# Editing a minibinder against a ferritin-like protein

The target is a ferritin-like domain-containing protein from Nonlabens sp., and the sequence used here may be a single domain of it.

Target sequence: METTREGAKKIAHDSTVQSLNQLLEKNYDAENGYKNALTETKSAQLKPYFTKQAARRSRNANELYKAIRNLNATPVEKGSAKAAVHRTWLDLKTAVVGKNDESILKECTRGDITAVNEYEKVLNDPEYLLDSKGMIRQQLHNIQISLKTIRKLKDIVD

The site is mostly helical. One stretch of the target contributes Tyr28, Glu31, Asn32, Lys35, Leu38 and Thr39, and another contributes Ala44, Lys47, Pro48, Thr51, Lys52, Ala54, Ala55, Ser58, Arg59 and Asn62. A loop adds Lys78. The binder is a 91-residue miniprotein that meets this surface with its strands and a loop.

Starting binder sequence: MELNIEEGSVGTYLFGMFNFDEDDDPDNEEEVNVGLILKDKETGKYDAHIAIFHDDDYFLKKVEVDTKEEAIEVIKKEAEKYKEKVDEKKQ

All structures and outcomes here are computed predictions, and none has been confirmed by experiment. Each design makes one edit to the parent, meaning the best design so far, and is compared with it.

1. K61E reverses the charge of binder Lys61, a residue on strand 5 with no steady contact with the target. Per the model, the edit probably does not alter affinity. Glu61 makes no steady contact either, which may explain why its charge matters little. Elsewhere, binder Leu36 loses its contact with target Thr51, and binder Tyr58 its contact with target Pro48, at no evident cost. The starting design remains the parent.

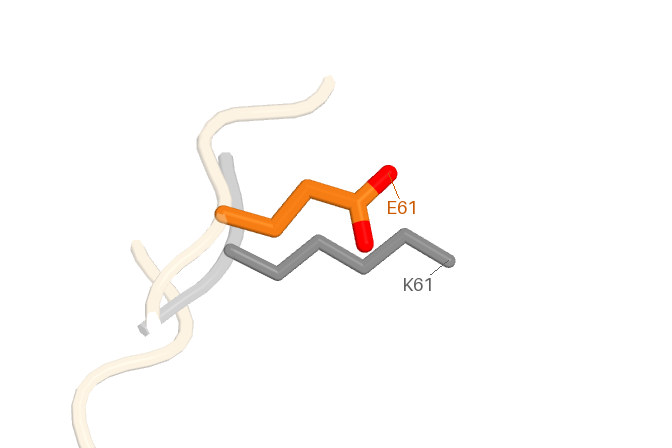
K61E is shown with the old side chain in gray and the new one in orange; target residues, blue in these close-ups, are too distant to be drawn here. Here and below, any dashes link polar atoms that lie close in one sampled model; the text counts only contacts that most of the models share.

2. L60I replaces binder Leu60, which lies on strand 5 against target Ala44 and Lys47, with its isomer. In this model, the edit appears to leave the binder better at binding the target. Ile60 keeps both contacts and also reaches target Pro48. Isoleucine branches next to the backbone and generally suits strands, so both closer packing and a steadier strand may contribute. This design becomes the parent.

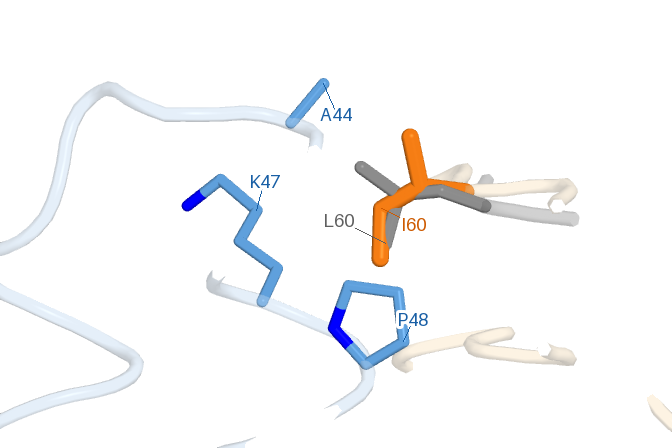
L60I is shown with target Ala44, Lys47 and Pro48.

3. S9N puts an amide in place of the hydroxyl of binder Ser9. This loop residue rests against target Tyr28 and Lys78 and hydrogen-bonds to target Glu31 through both backbone and side chain. The predicted hold on the target is neither tighter nor looser. Asn9 keeps the packing and the backbone bond but loses the side-chain bond, which therefore seems dispensable. The edit is not kept.

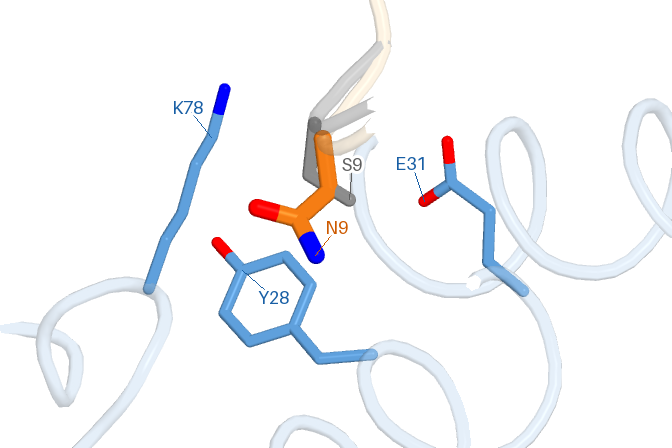
S9N is shown with target Tyr28, Glu31 and Lys78.

4. Y58L removes the ring of binder Tyr58 on strand 5, which in the parent touches target Ala44 and Gln45. Per the model, affinity probably stays about the same. Leu58 touches target Ala44 and Pro48, while binder Ala51 loses target Thr51 and binder Ile60 loses target Ala44. The packing seems to rearrange without net benefit, and the parent stands.

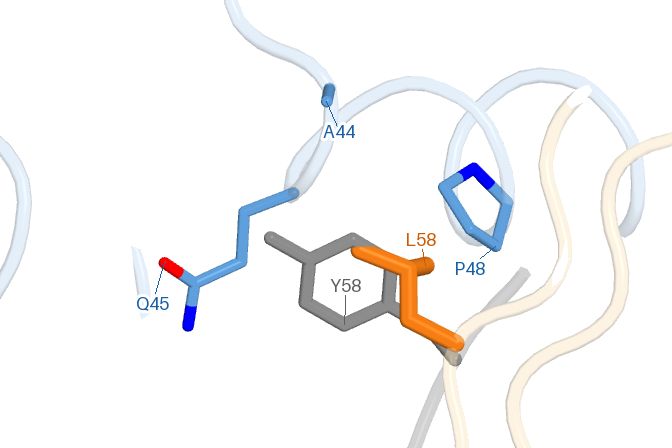
Y58L is shown with target Ala44, Gln45 and Pro48.

5. E6R reverses the charge of binder Glu6 on strand 1, which forms a salt bridge with target Arg59. In this model, the edit appears to leave the binder far worse at binding, and no reliable bound arrangement emerges. A likely reason is that an attraction between opposite charges gives way to repulsion between two arginines. Glu6 stays.

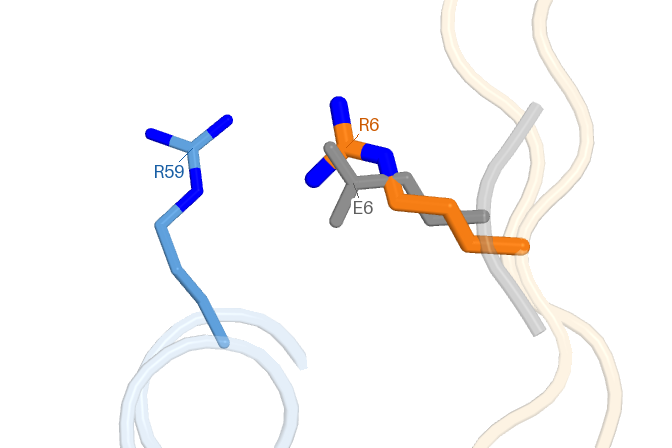
E6R is shown with target Arg59.

6. Y13V puts a short, branched side chain in place of binder Tyr13 on strand 2. The tyrosine lies against target Glu31, Ala54, Ala55 and Ser58, and hydrogen-bonds to that glutamate. The predicted hold on the target is much looser, and the binder can no longer be placed with confidence. Small target side chains probably leave a shallow surface here that a ring can cover and valine cannot. The edit is dropped.

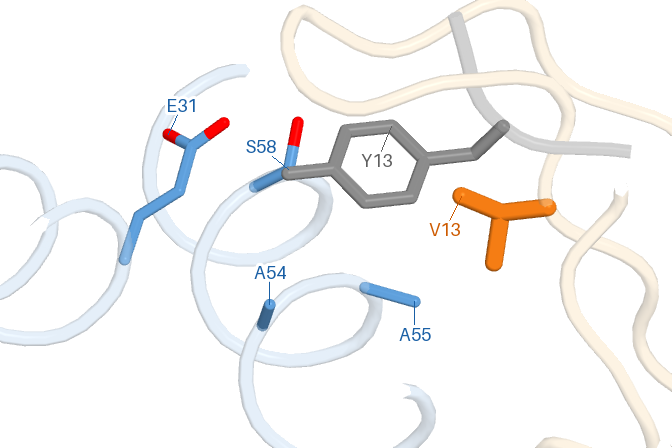
Y13V is shown with target Glu31, Ala54, Ala55 and Ser58.

7. Y13M replaces the same tyrosine, which spans target Glu31 and the patch around Ala55, with a long, flexible, nonpolar side chain. Per the model, this probably lowers affinity greatly. The modelled complex is too uncertain to assign new contacts. Methionine reaches farther than valine but has no rigid, flat face, so length and hydrophobicity alone seem insufficient. The parent is unchanged.

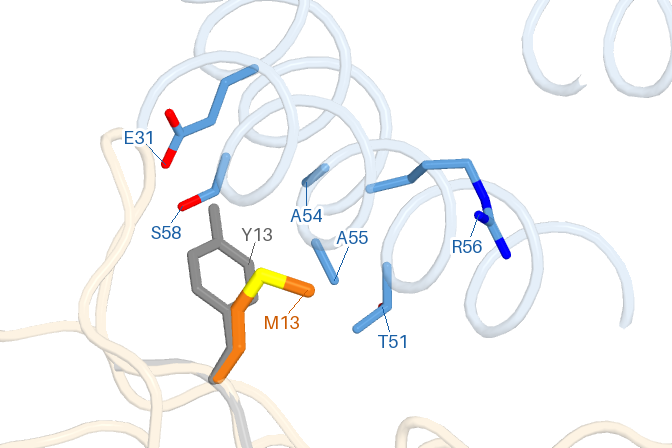
Y13M is laid onto the parent's pose, with target Glu31, Thr51, Ala54, Ala55, Arg56 and Ser58.

8. A51V adds two methyl groups to binder Ala51, which sits on strand 4 against target Pro48 and Thr51. In this model, the binder appears far worse at binding, and its position on the target becomes uncertain. Valine usually suits strands, so crowding is the likelier cause: the strand may approach the target helix too closely to admit more than alanine. Ala51 is retained.

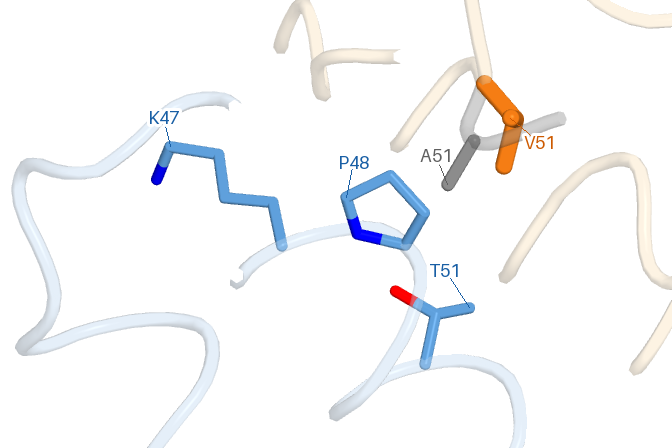
A51V is laid onto the parent's pose, with target Lys47, Pro48 and Thr51.

9. E6F exchanges binder Glu6, a salt-bridge partner of target Arg59, for an uncharged aromatic residue. The computed effect is a looser hold on the target. Phe6 lies against target Ser58, Arg59 and Asn62, and binder Tyr13 gains a hydrogen bond to the backbone of target Ala54. These additions apparently fail to repay the lost charge pair on so polar a patch. The penalty is milder than with arginine, perhaps because phenylalanine brings no charge repulsion. The parent stands.

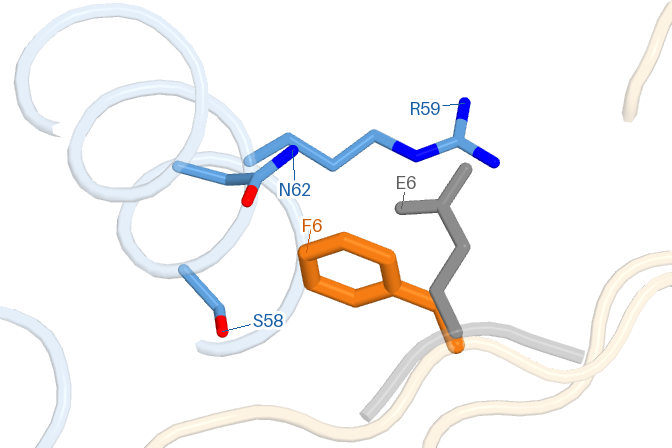
E6F is shown with target Ser58, Arg59 and Asn62.

10. I60W puts tryptophan in place of binder Ile60, which touches target Ala44, Lys47 and Pro48. Per the model, the edit probably lowers affinity sharply. No dependable placement of the binder results. The double ring is plausibly too bulky for a space that accommodates leucine or isoleucine, and Ile60 is kept.

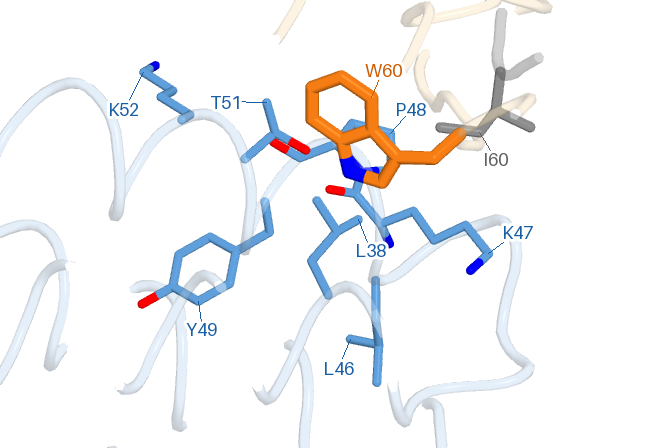
I60W is laid onto the parent's pose, with target residues including Leu38, Lys47, Pro48 and Thr51.

11. Y58F removes the hydroxyl from binder Tyr58, beside target Ala44 and Gln45. In this model, the edit appears to leave the binder no better or worse at binding. Phe58 keeps both contacts and adds target Pro48. Since tyrosine, leucine and phenylalanine fare alike, this position seems to need neither the hydroxyl nor the ring. The edit is not carried forward.

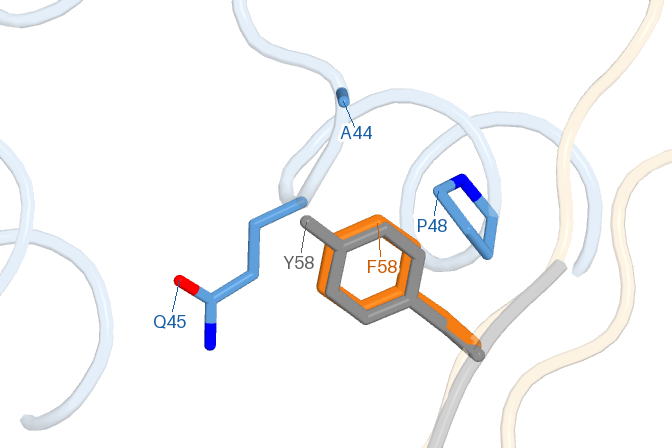
Y58F is shown with target Ala44, Gln45 and Pro48.

12. Y13K introduces a positive charge where binder Tyr13 hydrogen-bonds to target Glu31 and covers target Ala54, Ala55 and Ser58. The predicted hold is far looser, with no trustworthy bound structure. Lysine could in principle pair with the glutamate, but its slender, charged side chain is probably a poor substitute for a ring over the alanines. Tyr13 stays.

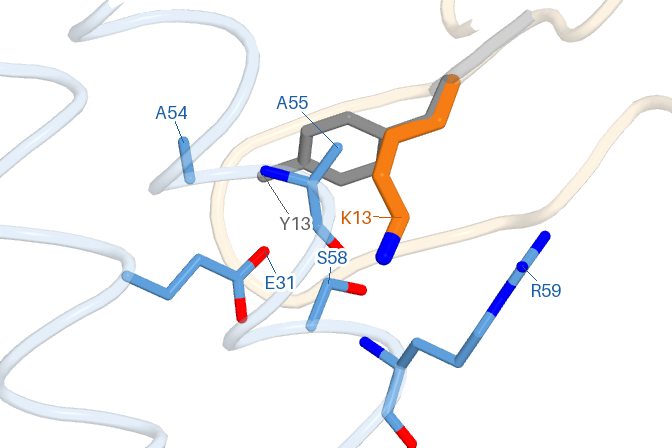
Y13K is laid onto the parent's pose, with target Glu31, Ala54, Ala55, Ser58 and Arg59.

13. E22D shortens binder Glu22, a loop residue with no lasting target contact. Per the model, this probably does not alter affinity. Asp22 has the same charge and likewise makes no lasting contact, so the interface presumably feels little of the change. The parent is retained.

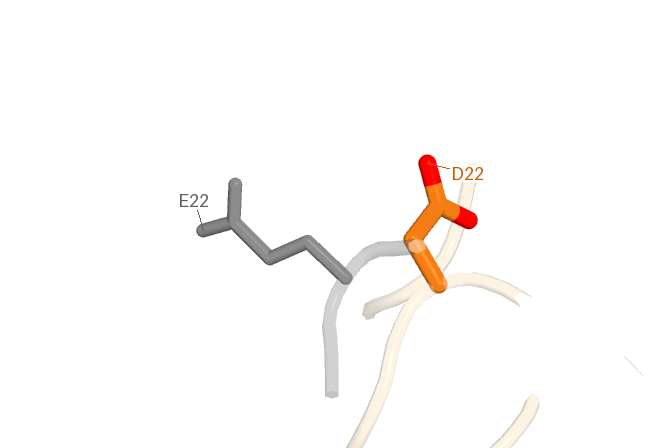
E22D is shown with no target residue near enough to draw.

14. F53S replaces binder Phe53, which touches target Pro48 from strand 4, with a small polar residue. In this model, the edit appears to leave the binder better at binding the target. Ser53 still touches Pro48, so the contacts do not explain the gain. One possibility is that a smaller side chain lets the strand settle more easily against the helix. This design, carrying F53S/L60I, becomes the parent.

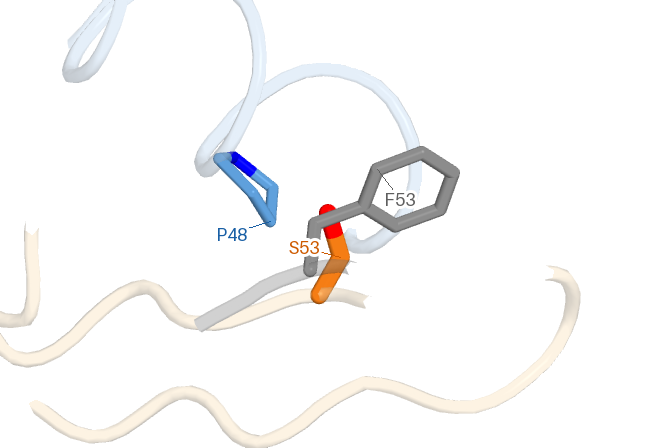
F53S is shown with target Pro48.

15. F15I substitutes isoleucine for binder Phe15, which rests on target Ala55 and Arg59 from strand 2. The modelled hold on the target is neither tighter nor looser. Ile15 only grazes Arg59, and binder His49 loses its contact with target Leu38. Either those contacts contribute little or isoleucine's preference for strands offsets their loss. The parent keeps Phe15.

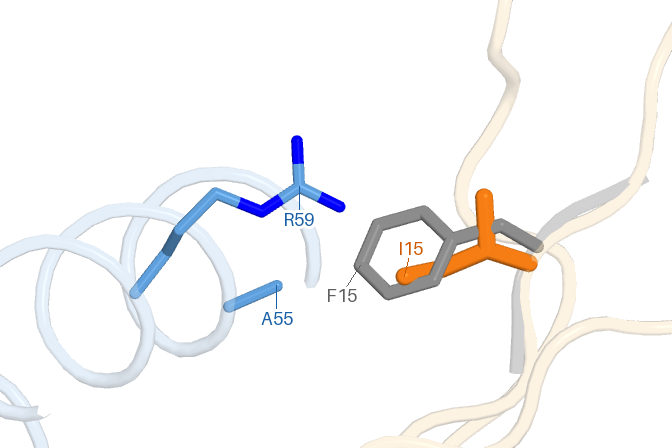
F15I is shown with target Ala55 and Arg59.

16. Y13I puts isoleucine in place of binder Tyr13, the ring lying across target Glu31, Ala54, Ala55 and Ser58. Per the model, the edit probably lowers affinity by a wide margin. Ile13 touches target Ala55, Ser58 and Arg59 but no longer reaches target Glu31 or Ala54. Binder Phe15, Ser53 and Tyr58 lose target Ala55, Pro48 and Ala44, respectively. Meanwhile binder Glu6 gains a hydrogen bond to target Asn62, and binder Leu36 meets target Thr51. Such scattered changes suggest that the ring helps seat the whole sheet. The edit is discarded.

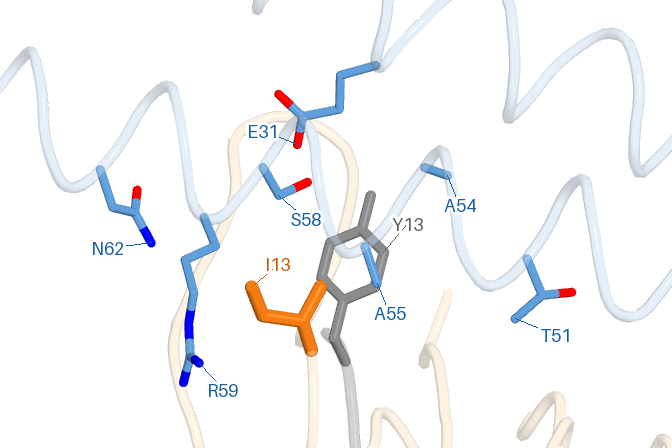
Y13I is shown with target Glu31, Thr51, Ala54, Ala55, Ser58, Arg59 and Asn62.

17. V10L lengthens binder Val10, a loop residue that nestles against target Glu31, Asn32 and Lys35 and makes a backbone hydrogen bond to that glutamate. In this model, the binder appears far worse at binding. Leu10 retains all of these interactions, so the contacts leave the loss unexplained. Its extra length or different branching may strain the fit of the loop. Val10 stays.

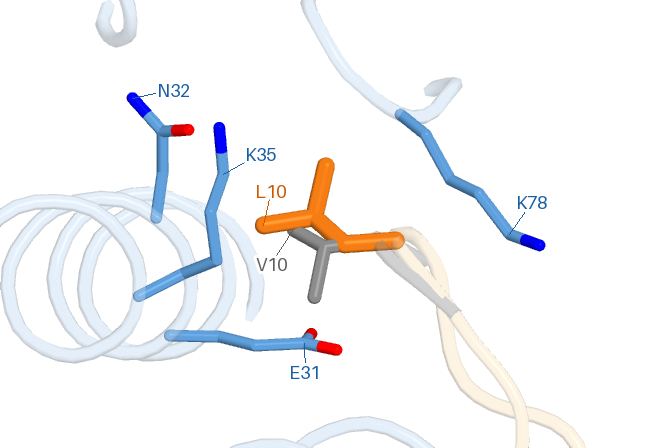
V10L is shown with target Glu31, Asn32, Lys35 and Lys78.

18. Y13F removes the hydroxyl through which binder Tyr13 hydrogen-bonds to target Glu31. The predicted hold on the target is about the same. Phe13 loses the bond but still lies against target Glu31, Ala54, Ala55 and Ser58. Set beside the large predicted losses with valine, methionine, lysine and isoleucine, this points to the aromatic ring as the feature that matters. The parent is unchanged.

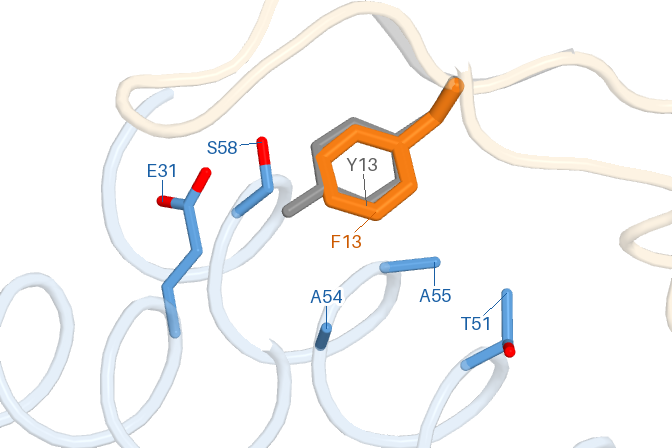
Y13F is shown with target Glu31, Thr51, Ala54, Ala55 and Ser58.

The best design overall is design 14, F53S/L60I. It is predicted to bind better than the starting design, and its interface is modelled with confidence.

Final binder sequence: MELNIEEGSVGTYLFGMFNFDEDDDPDNEEEVNVGLILKDKETGKYDAHIAISHDDDYFIKKVEVDTKEEAIEVIKKEAEKYKEKVDEKKQ

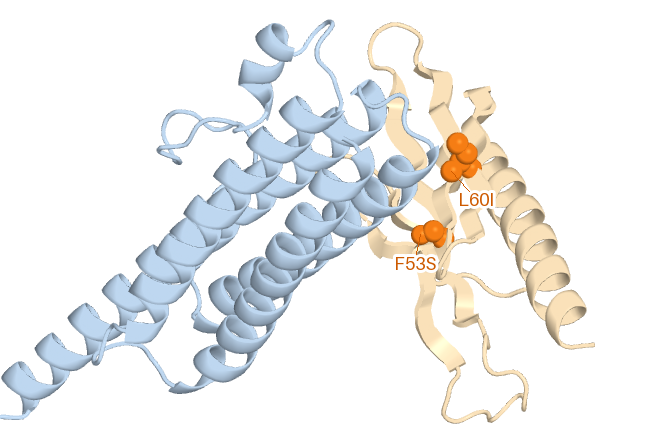
The final complex is shown with the target in pale blue, the binder in pale orange and the side chains changed by F53S/L60I as orange spheres.

The predictions favor a binder that lays an aromatic ring at position 13, either tyrosine or phenylalanine, across target Glu31, Ala54, Ala55 and Ser58. They also favor glutamate at binder position 6 to pair with target Arg59, which forms another salt bridge with the binder's own Glu31. In the binder's loop, positions 9 and 10 make backbone hydrogen bonds to target Glu31. Serine or asparagine serves at 9, whereas valine is strongly preferred to leucine at 10.

Around target Pro48, the predictions favor compact binder side chains: alanine at 51, serine over phenylalanine at 53, and isoleucine over leucine at 60. Binder positions 15 and 58 tolerate the nonpolar replacements tried, and the edits at 22 and 61, off the interface, make little difference. For predicted affinity, the changes to avoid are a nonaromatic residue at 13, a positive or aromatic residue in place of the acid at 6, and added bulk at 10, 51 or 60.